Researcher: The target is a NUDIX hydrolase from Hyphomicrobiales: MAHSKRPFFEEGEQCAALPFRMGKKGRPEIMLITSRETKRWIIPKGWPMKGKSDPEAAEQEAFEEAGIKGKIGTRKIGSYHYLKLRSDRDPVLCEVSVFPLKVKGEVKKWPEKDERCRQWFSFTEAVDLVDEDGLKELLLEWEDILTS

The starting design is a 93-residue minibinder: GESMVSILLKVGVDPIALVRFLKKMNKYRQELLKIKKIKDKKKRKKLNKKVLKKMKKLLKKLIEDNKEEFGGDKELENHVFDVLEAEVEDFTQ

In silico complex, binder last:
């Protein structure tokens, strides 16, 4: 008997930080980073970490991937989905829980500096740069909150 | 064999469109899980067939939206439908 132990597609969960600051004239900005292989603009994200809450994991990923520090919110903004490709296995449909990170500092050297670019954008620019529809929606929702 | 999702990626279906497709498929997968709890085998088979029909309709729409990537290859299209059917059958065993 070969009973399938998994669905006909795999699911996963990840945590992400949405790094923001209040820029000139009180206009909010968001930091995006490039993905390692495809160089697409994304927010810092990764798998849950043993012994850490989802916001704590998101905060750690923001430091490791983008070299930023700040105050991580414990209430998620929302979530979005993307398809994580794997070279030797079927892809994973990932749900990414997103937590707001109010950035207070940037370091000049960080673990993934040589693999990724980081850059501040307006939220309008960021919506056009990221790929995922759900992430675009979250950016617009958070900008609305920040400016209301 | 190769999974439906992997075939669709190799065909060239945009991963973003594939995410939308898989989110909708996940709703049907949850229906199949609920049906698994029904004791009546005849009722389960009938209900699973109805869900599979909905899944096939969703796949047909995805194929239509990606006609260029499929290149009019009817054998490839039929293969993807056969893989979906096999995956659902395996899942519902």
């Amino acid at each position: 008997m070969a009973h399938s132990k998994r669905p006909f597609f795999e699911e996963g969960e990840q945590c992400a930080a949405l790094p923001f600051r209040m820029g000139k004239k009180g206009r909010p900005e968001i930091m995006l980073i490039t993905s390692r292989e495809t160089k697409r603009w994304i927010i810092p994200k990764g798998w849950p970490m043993k012994g850490k809450s989802d916001p704590e994991a998101a905060e750690q990923e923001a430091f490791e991937e983008a070299g930023i520090k700040g105050k991580i919110g414990t209430r998620k903004i929302g979530s979005y989905h993307y398809l994580k490709l794997r070279s030797d296995r079927d892809p994973v449909l990932c749900e990414v829980s997103v937590f707001p990170l109010k950035v207070k500092g940037e370091v000049k050297k960080w673990p993934e500096k040589d693999e990724r670019c980081r850059q501040w954008f307006s939220f309008t620019e960021a919506v056009d740069l990221v790929d995922e529809d759900g992430l675009k929606e979250l950016l617009l929702e958070w900008e609305d909150i920040l400016t209301s | 064999g190769e999974s439906m999702v992997s075939i669709l990626l190799k065909v060239g279906v945009d991963p973003i469109a594939l995410v939308r497709f898989l989110k909708k498929m996940n709703k049907y997968r949850q229906e199949l899980l609920k049906i698994k709890k029904i004791k009546d085998k005849k009722k389960r088979k009938k209900l699973n067939k109805k869900v599979l029909k909905k899944m096939k309709k969703l796949l047909k729409k995805l194929i239509e939206d990606n006609k260029e990537e499929f290149g009019g290859d009817k054998e490839l299209e039929n293969h993807v439908f056969d893989v979906l059917e096999a995956e659902v059958e395996d899942f519902t065993q």

Where does it sit?

Modeller: It covers the target's strand residues His81, Tyr82, Leu83 and Leu93, the loop from Leu85 to Pro91, the N-terminal stretch around Phe8 and Phe9, and an acidic patch from Asp131 to Asp133. The binder's second helix supplies most of the contacts. All structures and effects here are computed predictions, untested by experiment.

Researcher: Binder Lys23, in that helix, lies against target His81. What does Lys23Leu do?

Modeller: It is predicted to strengthen binding, and this mutant becomes the parent sequence. Leucine keeps the His81 contact, and binder Asp90 now meets target Lys5. A nonpolar side chain probably suits this strand surface better than a charged one.

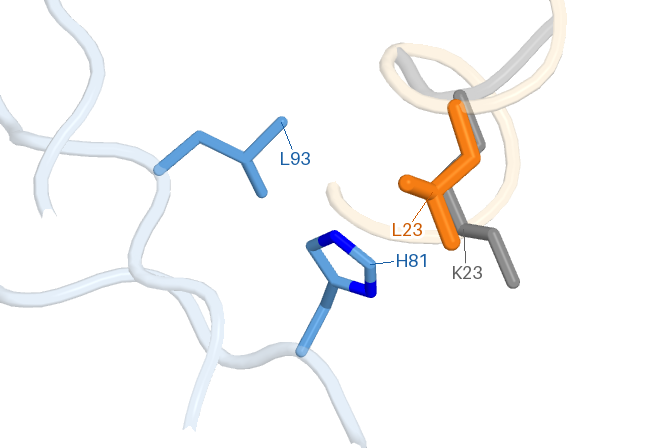
Lys23Leu is shown near target His81 and Leu93, with the old side chain gray, the new one orange and target residues blue. Here and below, any dashes link polar atoms that lie close in one sampled model; the text follows the consensus of the predictions, so the two can differ.

Researcher: Binder Ile16, also in helix 2, touches target Asp131. What about Ile16Asn?

Modeller: This is a far poorer predicted binder, so the parent sequence stays. The mutant has no reliable placement on the target, leaving no contacts to explain the loss.

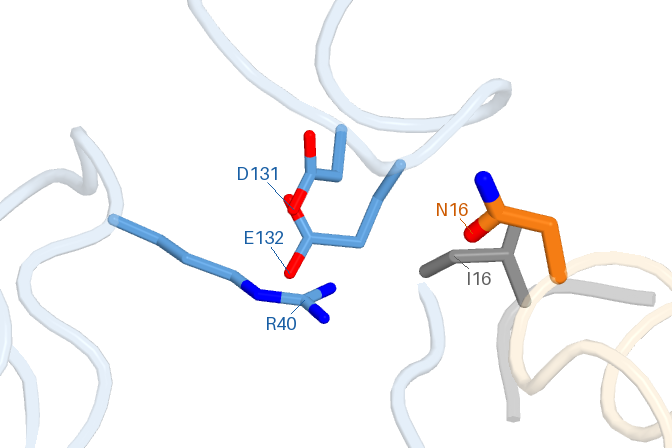
Ile16Asn is overlaid on the earlier design's pose, near target Arg40, Asp131 and Glu132.

Researcher: In helix 2, binder Leu18 rests on target Leu83, and binder Leu23 on target His81. How does Leu18Pro + Leu23Trp fare?

Modeller: The pair is predicted to weaken binding greatly and is dropped. No dependable bound arrangement emerges. Proline may disrupt the helix and tryptophan may crowd the surface, but their effects cannot be separated.

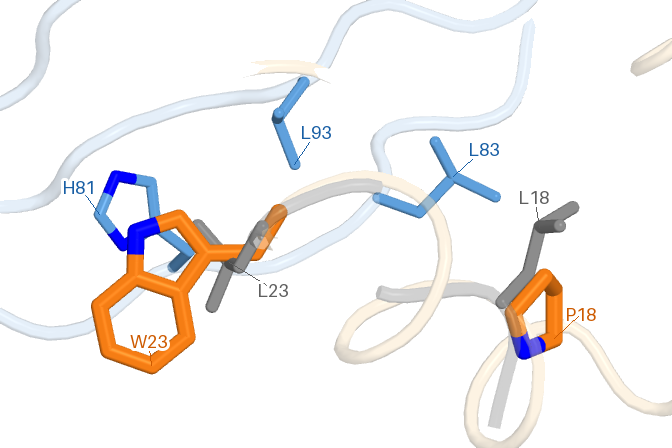
Leu18Pro + Leu23Trp is shown with target His81, Leu83 and Leu93.

Researcher: Binder Arg29, further along helix 2, forms a salt bridge with target Glu11. What happens with Arg29Phe?

Modeller: It makes a poorer predicted binder and is set aside. The ring meets target Phe8, but the salt bridge goes, as do binder Met55's contact with Phe8 and binder Asp90's with target Lys5. In this background, the new packing apparently fails to cover those losses.

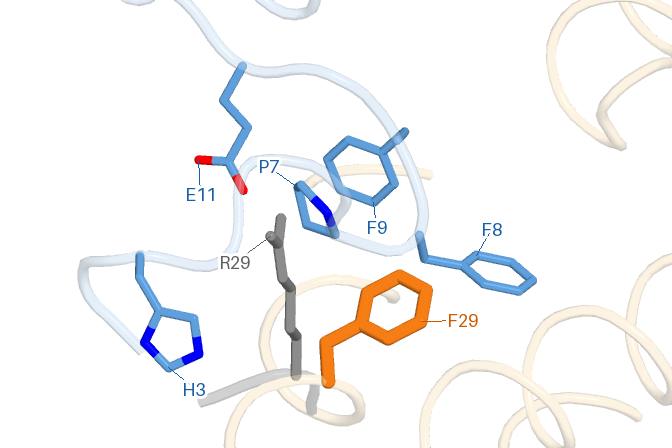
Arg29Phe is shown with target His3, Pro7, Phe8, Phe9 and Glu11.

Researcher: Binder Ser3, in the opening loop, hydrogen-bonds to target Asp90, while binder Ile16 and Arg29 meet target Asp131 and Glu11. What of Ser3Asn + Ile16Asn + Arg29Phe?

Modeller: Together they are predicted to strengthen binding, and all three enter the parent sequence. Asn3 keeps the Asp90 bond, touches target Phe8 and hydrogen-bonds to its backbone. Asn16 bonds to the backbone of target Asp131 and Asp133 and to the Asp133 side chain, and touches Glu132. Phe29 lies against target Pro7 and Phe8. Two of these substitutions are harmful alone, so context matters. Perhaps the combination seats the binder differently, but no single substitution can take the credit.

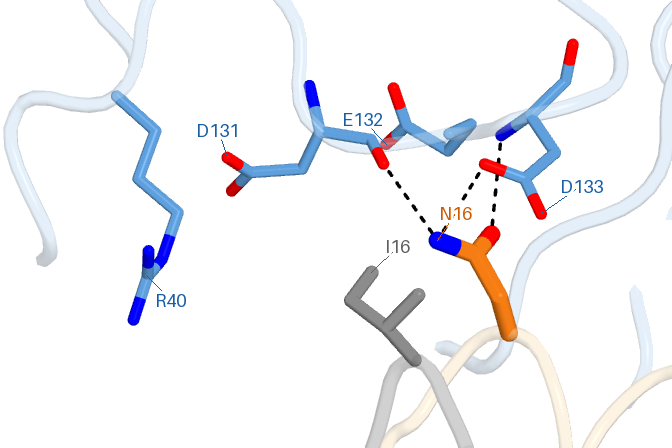
Ile16Asn is shown with target Arg40, Asp131, Glu132 and Asp133.

Researcher: Binder Leu23 now touches target His81 and Leu93. Does Leu23Ile matter?

Modeller: Predicted binding is essentially unchanged, and leucine stays. Isoleucine contacts only His81, while binder Leu22 picks up Leu93. Either aliphatic side chain seems adequate.

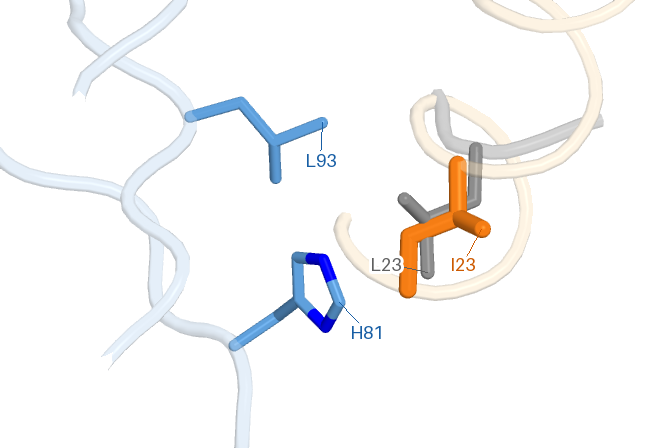
Leu23Ile is shown beside target His81 and Leu93.

Researcher: Binder Gln30, in helix 2, has no lasting target contact. And Gln30Ala?

Modeller: It leaves predicted binding about level and is not adopted. Alanine makes no stable contact either, which suggests the position contributes little to the interface.

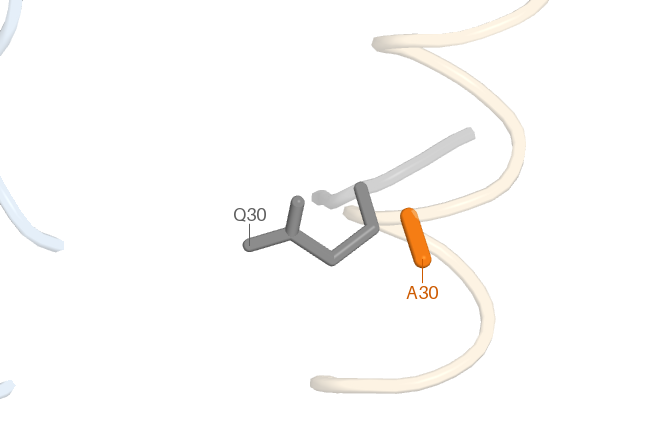
Gln30Ala is shown with no target residue close enough to draw.

Researcher: Binder Leu9, in helix 1, touches target Leu83 and Leu85. Binder Leu18 and Leu22 also meet Leu83, and Leu22 reaches target Phe9. What does Leu9Glu + Leu18Ala + Leu22Val give?

Modeller: A poorer predicted binder, so the leucines remain. Glu9 retains only Leu85 and Ala18 hardly reaches Leu83, although Val22 keeps its partners and adds target Leu93. Thinner hydrophobic cover around Leu83 is a plausible cause, without singling out one substitution.

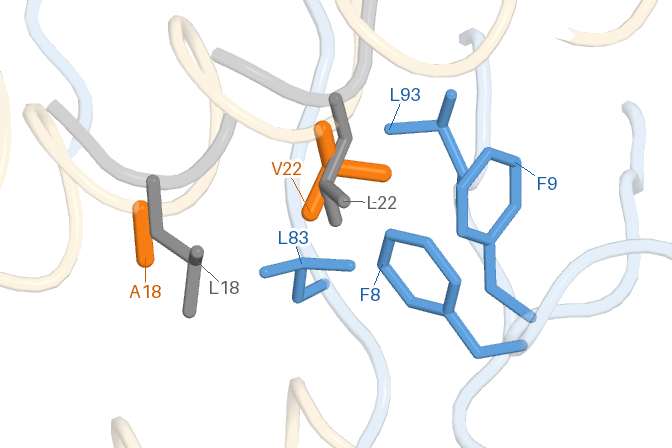
Leu18Ala + Leu22Val is shown with target Phe8, Phe9, Leu83 and Leu93.

Researcher: Binder Asn16 hydrogen-bonds to target Asp131 and Asp133. How about Asn16Phe?

Modeller: That is predicted to weaken binding sharply, and asparagine stays. The ring contacts target Arg40, Asp131 and Glu132, but this packing apparently cannot replace the amide's hydrogen bonds.

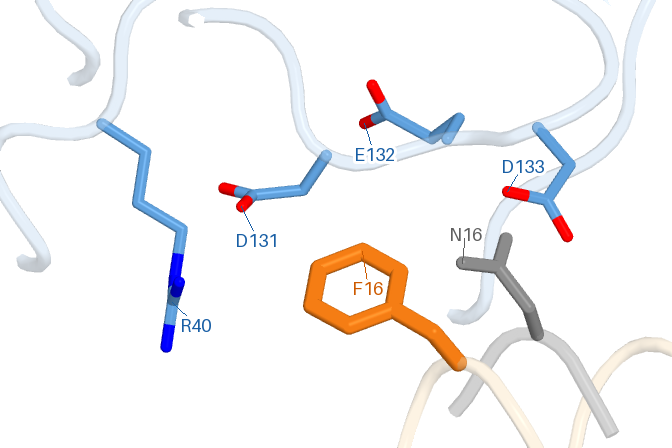
Asn16Phe is shown among target Arg40, Asp131, Glu132 and Asp133.

Researcher: With binder Leu23 against target His81 and Leu93, what follows from Leu23Ser?

Modeller: The mutant is a poorer predicted binder and is discarded. Serine only grazes those residues, and is probably too small and polar to cover them.

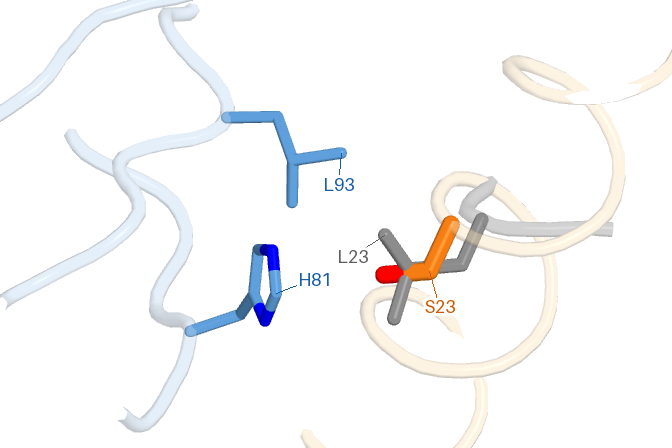
Leu23Ser is shown near target His81 and Leu93.

Researcher: Binder Phe29 sits on target Pro7 and Phe8. What does the reversal, Phe29Arg, do?

Modeller: Predicted binding hardly moves, so the parent sequence keeps phenylalanine. Arginine touches target Phe8 and restores the Glu11 salt bridge, while binder Asn3 and Met4 lose their hold on Phe8. These changes may cancel, and Phe29 is evidently not essential here.

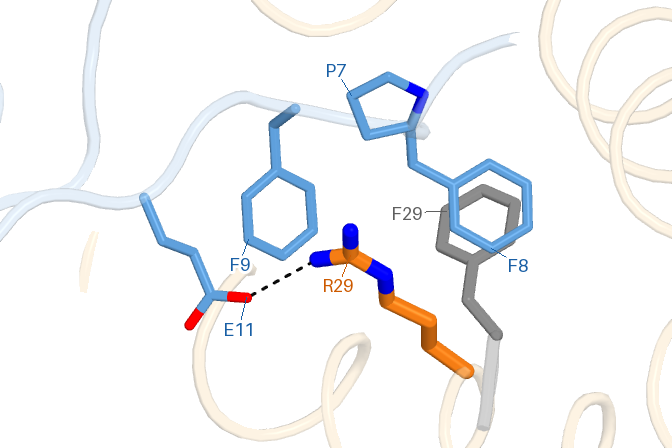
Phe29Arg is shown with target Pro7, Phe8, Phe9 and Glu11.

Researcher: Binder Asn16 bonds to the target's acidic patch. What about Asn16Lys?

Modeller: Lysine gives a much poorer predicted binder and is rejected. It merely brushes target Asp131, and the hydrogen bonds vanish. In this background, a well-placed amide seems to matter more than opposite charge.

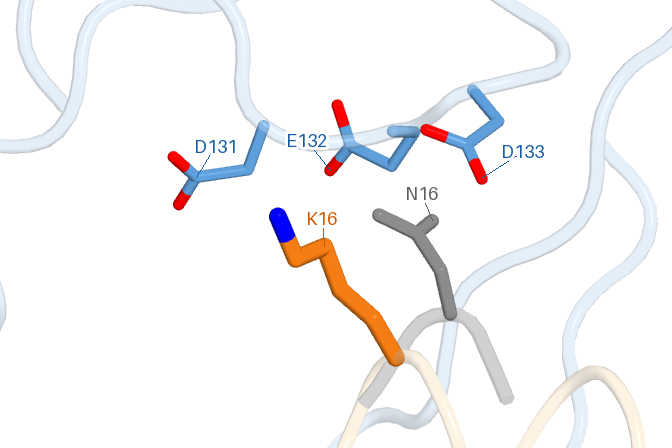
Asn16Lys is shown beside target Asp131, Glu132 and Asp133.

Researcher: Binder Leu33, in helix 2, makes no persistent target contact. How does Leu33Asp fare?

Modeller: It is predicted to strengthen binding and joins the parent sequence. Aspartate touches target His3, hydrogen-bonds to target Ser4 and forms a salt bridge with target Arg6. Binder Asn26 and Phe29 also gain contacts with Arg6. The carboxylate probably helps anchor the target's polar, basic N-terminus.

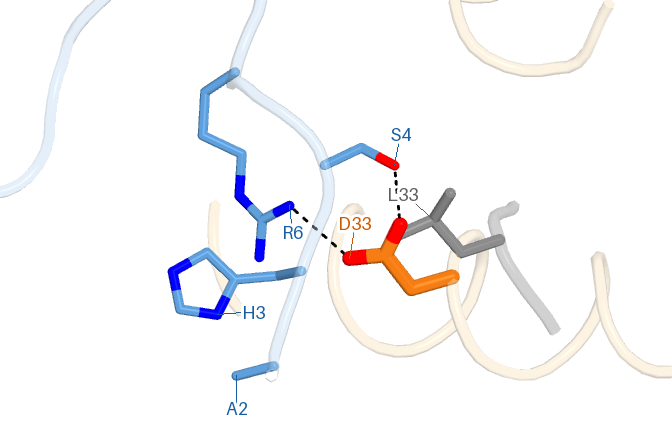
Leu33Asp is shown with target Ala2, His3, Ser4 and Arg6.

Researcher: Binder Leu9 touches target Leu85, and binder Val19 sits on target His81, Tyr82 and Leu93. In helix 4, binder Glu87 meets target Pro7 and Phe8. What of Leu9Glu + Val19Gln + Glu87Ser?

Modeller: The combination is predicted to weaken binding severely and is not kept. Glu9 and Ser87 preserve those contacts, but Gln19 retains only His81. Losing valine's compact hydrophobic fit may contribute, though that substitution is not isolated.

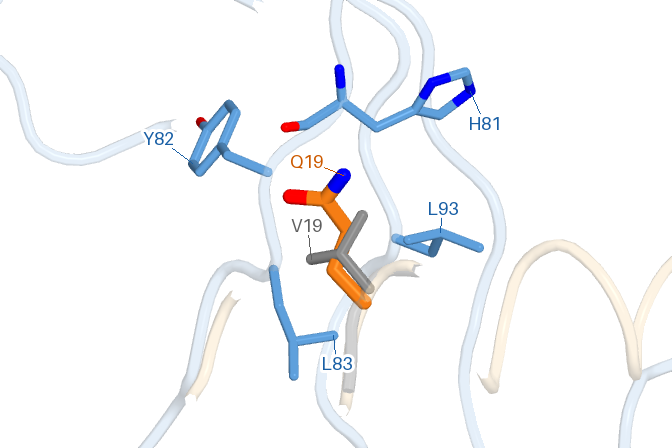
Val19Gln is shown with target His81, Tyr82, Leu83 and Leu93.

Researcher: Binder Val5, in helix 1, contacts target Phe8 and Pro91. Binder Asn26 hydrogen-bonds to target Arg6 and Glu11 and touches target Phe9. And Val5Ser + Asn26Phe?

Modeller: This mutant is a far poorer predicted binder, so neither substitution carries forward. Ser5 trades its packing for hydrogen bonds to the target's Phe8 backbone. Phe26 lies against target Arg6, Phe9 and Glu11 without asparagine's hydrogen bonds. Either exchange could be costly.

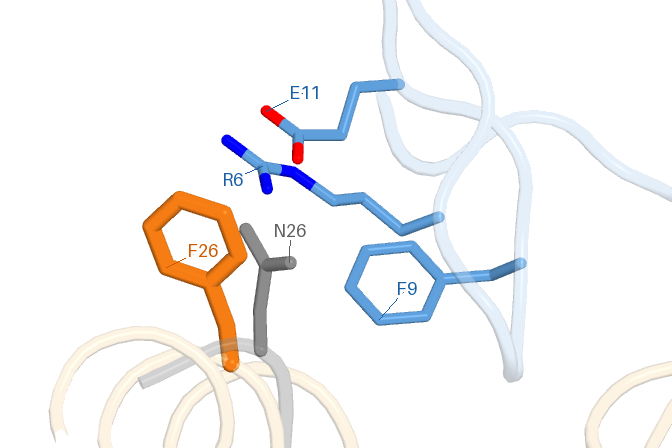
Asn26Phe is shown among target Arg6, Phe9 and Glu11.

Researcher: Binder Leu9 meets target Leu85, and binder Phe91, in helix 4, rests on target Ser4 and Pro7. What happens with Leu9Gln + Phe91Arg?

Modeller: They are predicted to weaken binding, and the parent sequence stands. Gln9 still reaches Leu85, but Arg91 finds no stable partner. The lost aromatic packing may matter, although a cost at position 9 cannot be excluded.

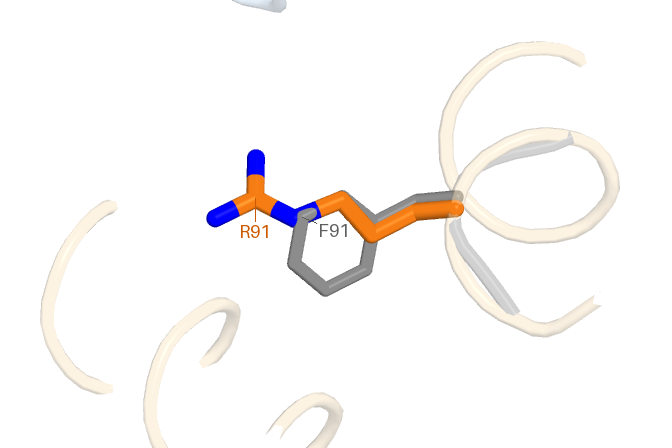
Phe91Arg is shown with the old binder overlaid on the new pose and no target residue close enough to draw.

Researcher: Binder Leu23 covers target His81 and Leu93. How does Leu23Glu compare?

Modeller: It yields a poorer predicted binder, so leucine remains. Glutamate touches and hydrogen-bonds to His81, but both it and binder Val19 lose Leu93. The added bond seems worth less than the hydrophobic contact.

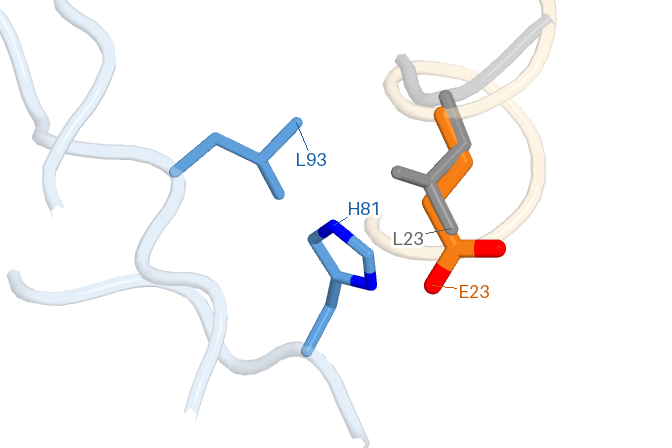
Leu23Glu is shown with target His81 and Leu93.

Researcher: Binder Ser6 and Leu8, in helix 1, have no consistent target contacts in the parent sequence. What does Ser6Phe + Leu8Phe do?

Modeller: The mutant is a better predicted binder and becomes the parent sequence. Binder Phe6 settles against target Pro91, binder Leu22 regains target Leu93, and the binder's own Phe8 makes no lasting target contact. Aromatic rings often pack well on proline, which may explain the gain, but neither substitution is assessed alone.

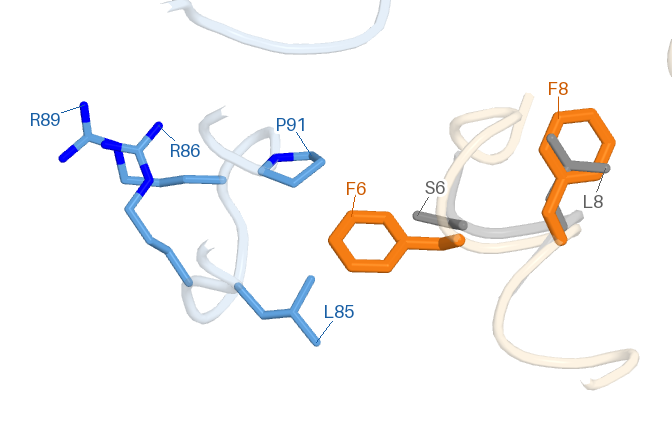
Ser6Phe + Leu8Phe is shown with target Leu85, Arg86, Arg89 and Pro91.

Researcher: Which design is best overall?

Modeller: That one, carrying Ser3Asn + Ser6Phe + Leu8Phe + Ile16Asn + Lys23Leu + Arg29Phe + Leu33Asp. It is a far better predicted binder than the start, with a confidently modelled interface. Its sequence is: GENMVFIFLKVGVDPNALVRFLLKMNKYFQELDKIKKIKDKKKRKKLNKKVLKKMKKLLKKLIEDNKEEFGGDKELENHVFDVLEAEVEDFTQ

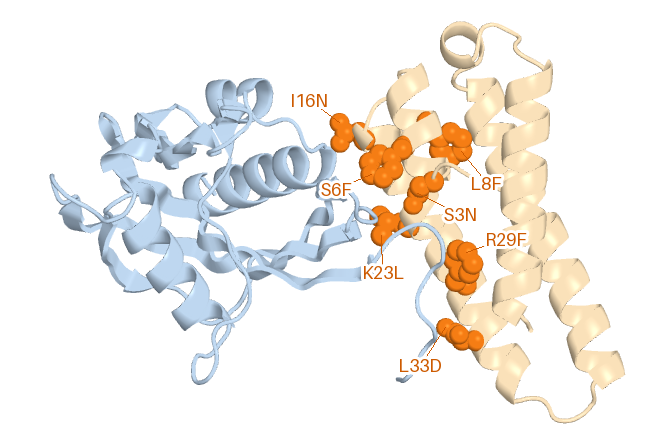
The whole final complex is shown with the target pale blue, the binder pale orange and side chains that differ from the start as orange spheres.

Researcher: What does this target want from a binder?

Modeller: The predictions favor a hydrophobic center with precisely placed polar groups on either side. Binder Leu18, Val19, Leu22 and a leucine or isoleucine at 23 cover the target's strands. On one side, binder Asn16 hydrogen-bonds to the acidic patch, though it is favored only alongside other substitutions, and binder Arg20 pairs with target Asp133. On the other, binder Asn26 and Asp33 engage target Arg6 and its neighbors, while position 29 accepts phenylalanine or arginine. Around these, binder Asn3 links target Phe8 and Asp90, binder Val5, Phe6 and Leu9 give nonpolar cover to target Pro91 and Leu85, and binder Phe91 meets the target's N-terminus.

The predictions argue against lysine, glutamate or serine at binder position 23, and against phenylalanine or lysine at 16, however attractive a positive charge looks there. Less certainly, since the evidence comes from combined substitutions, they disfavor proline within helix 2, smaller side chains at 18 and 22, an aromatic ring at 26, and polar replacements at 5, 9, 19 and 91.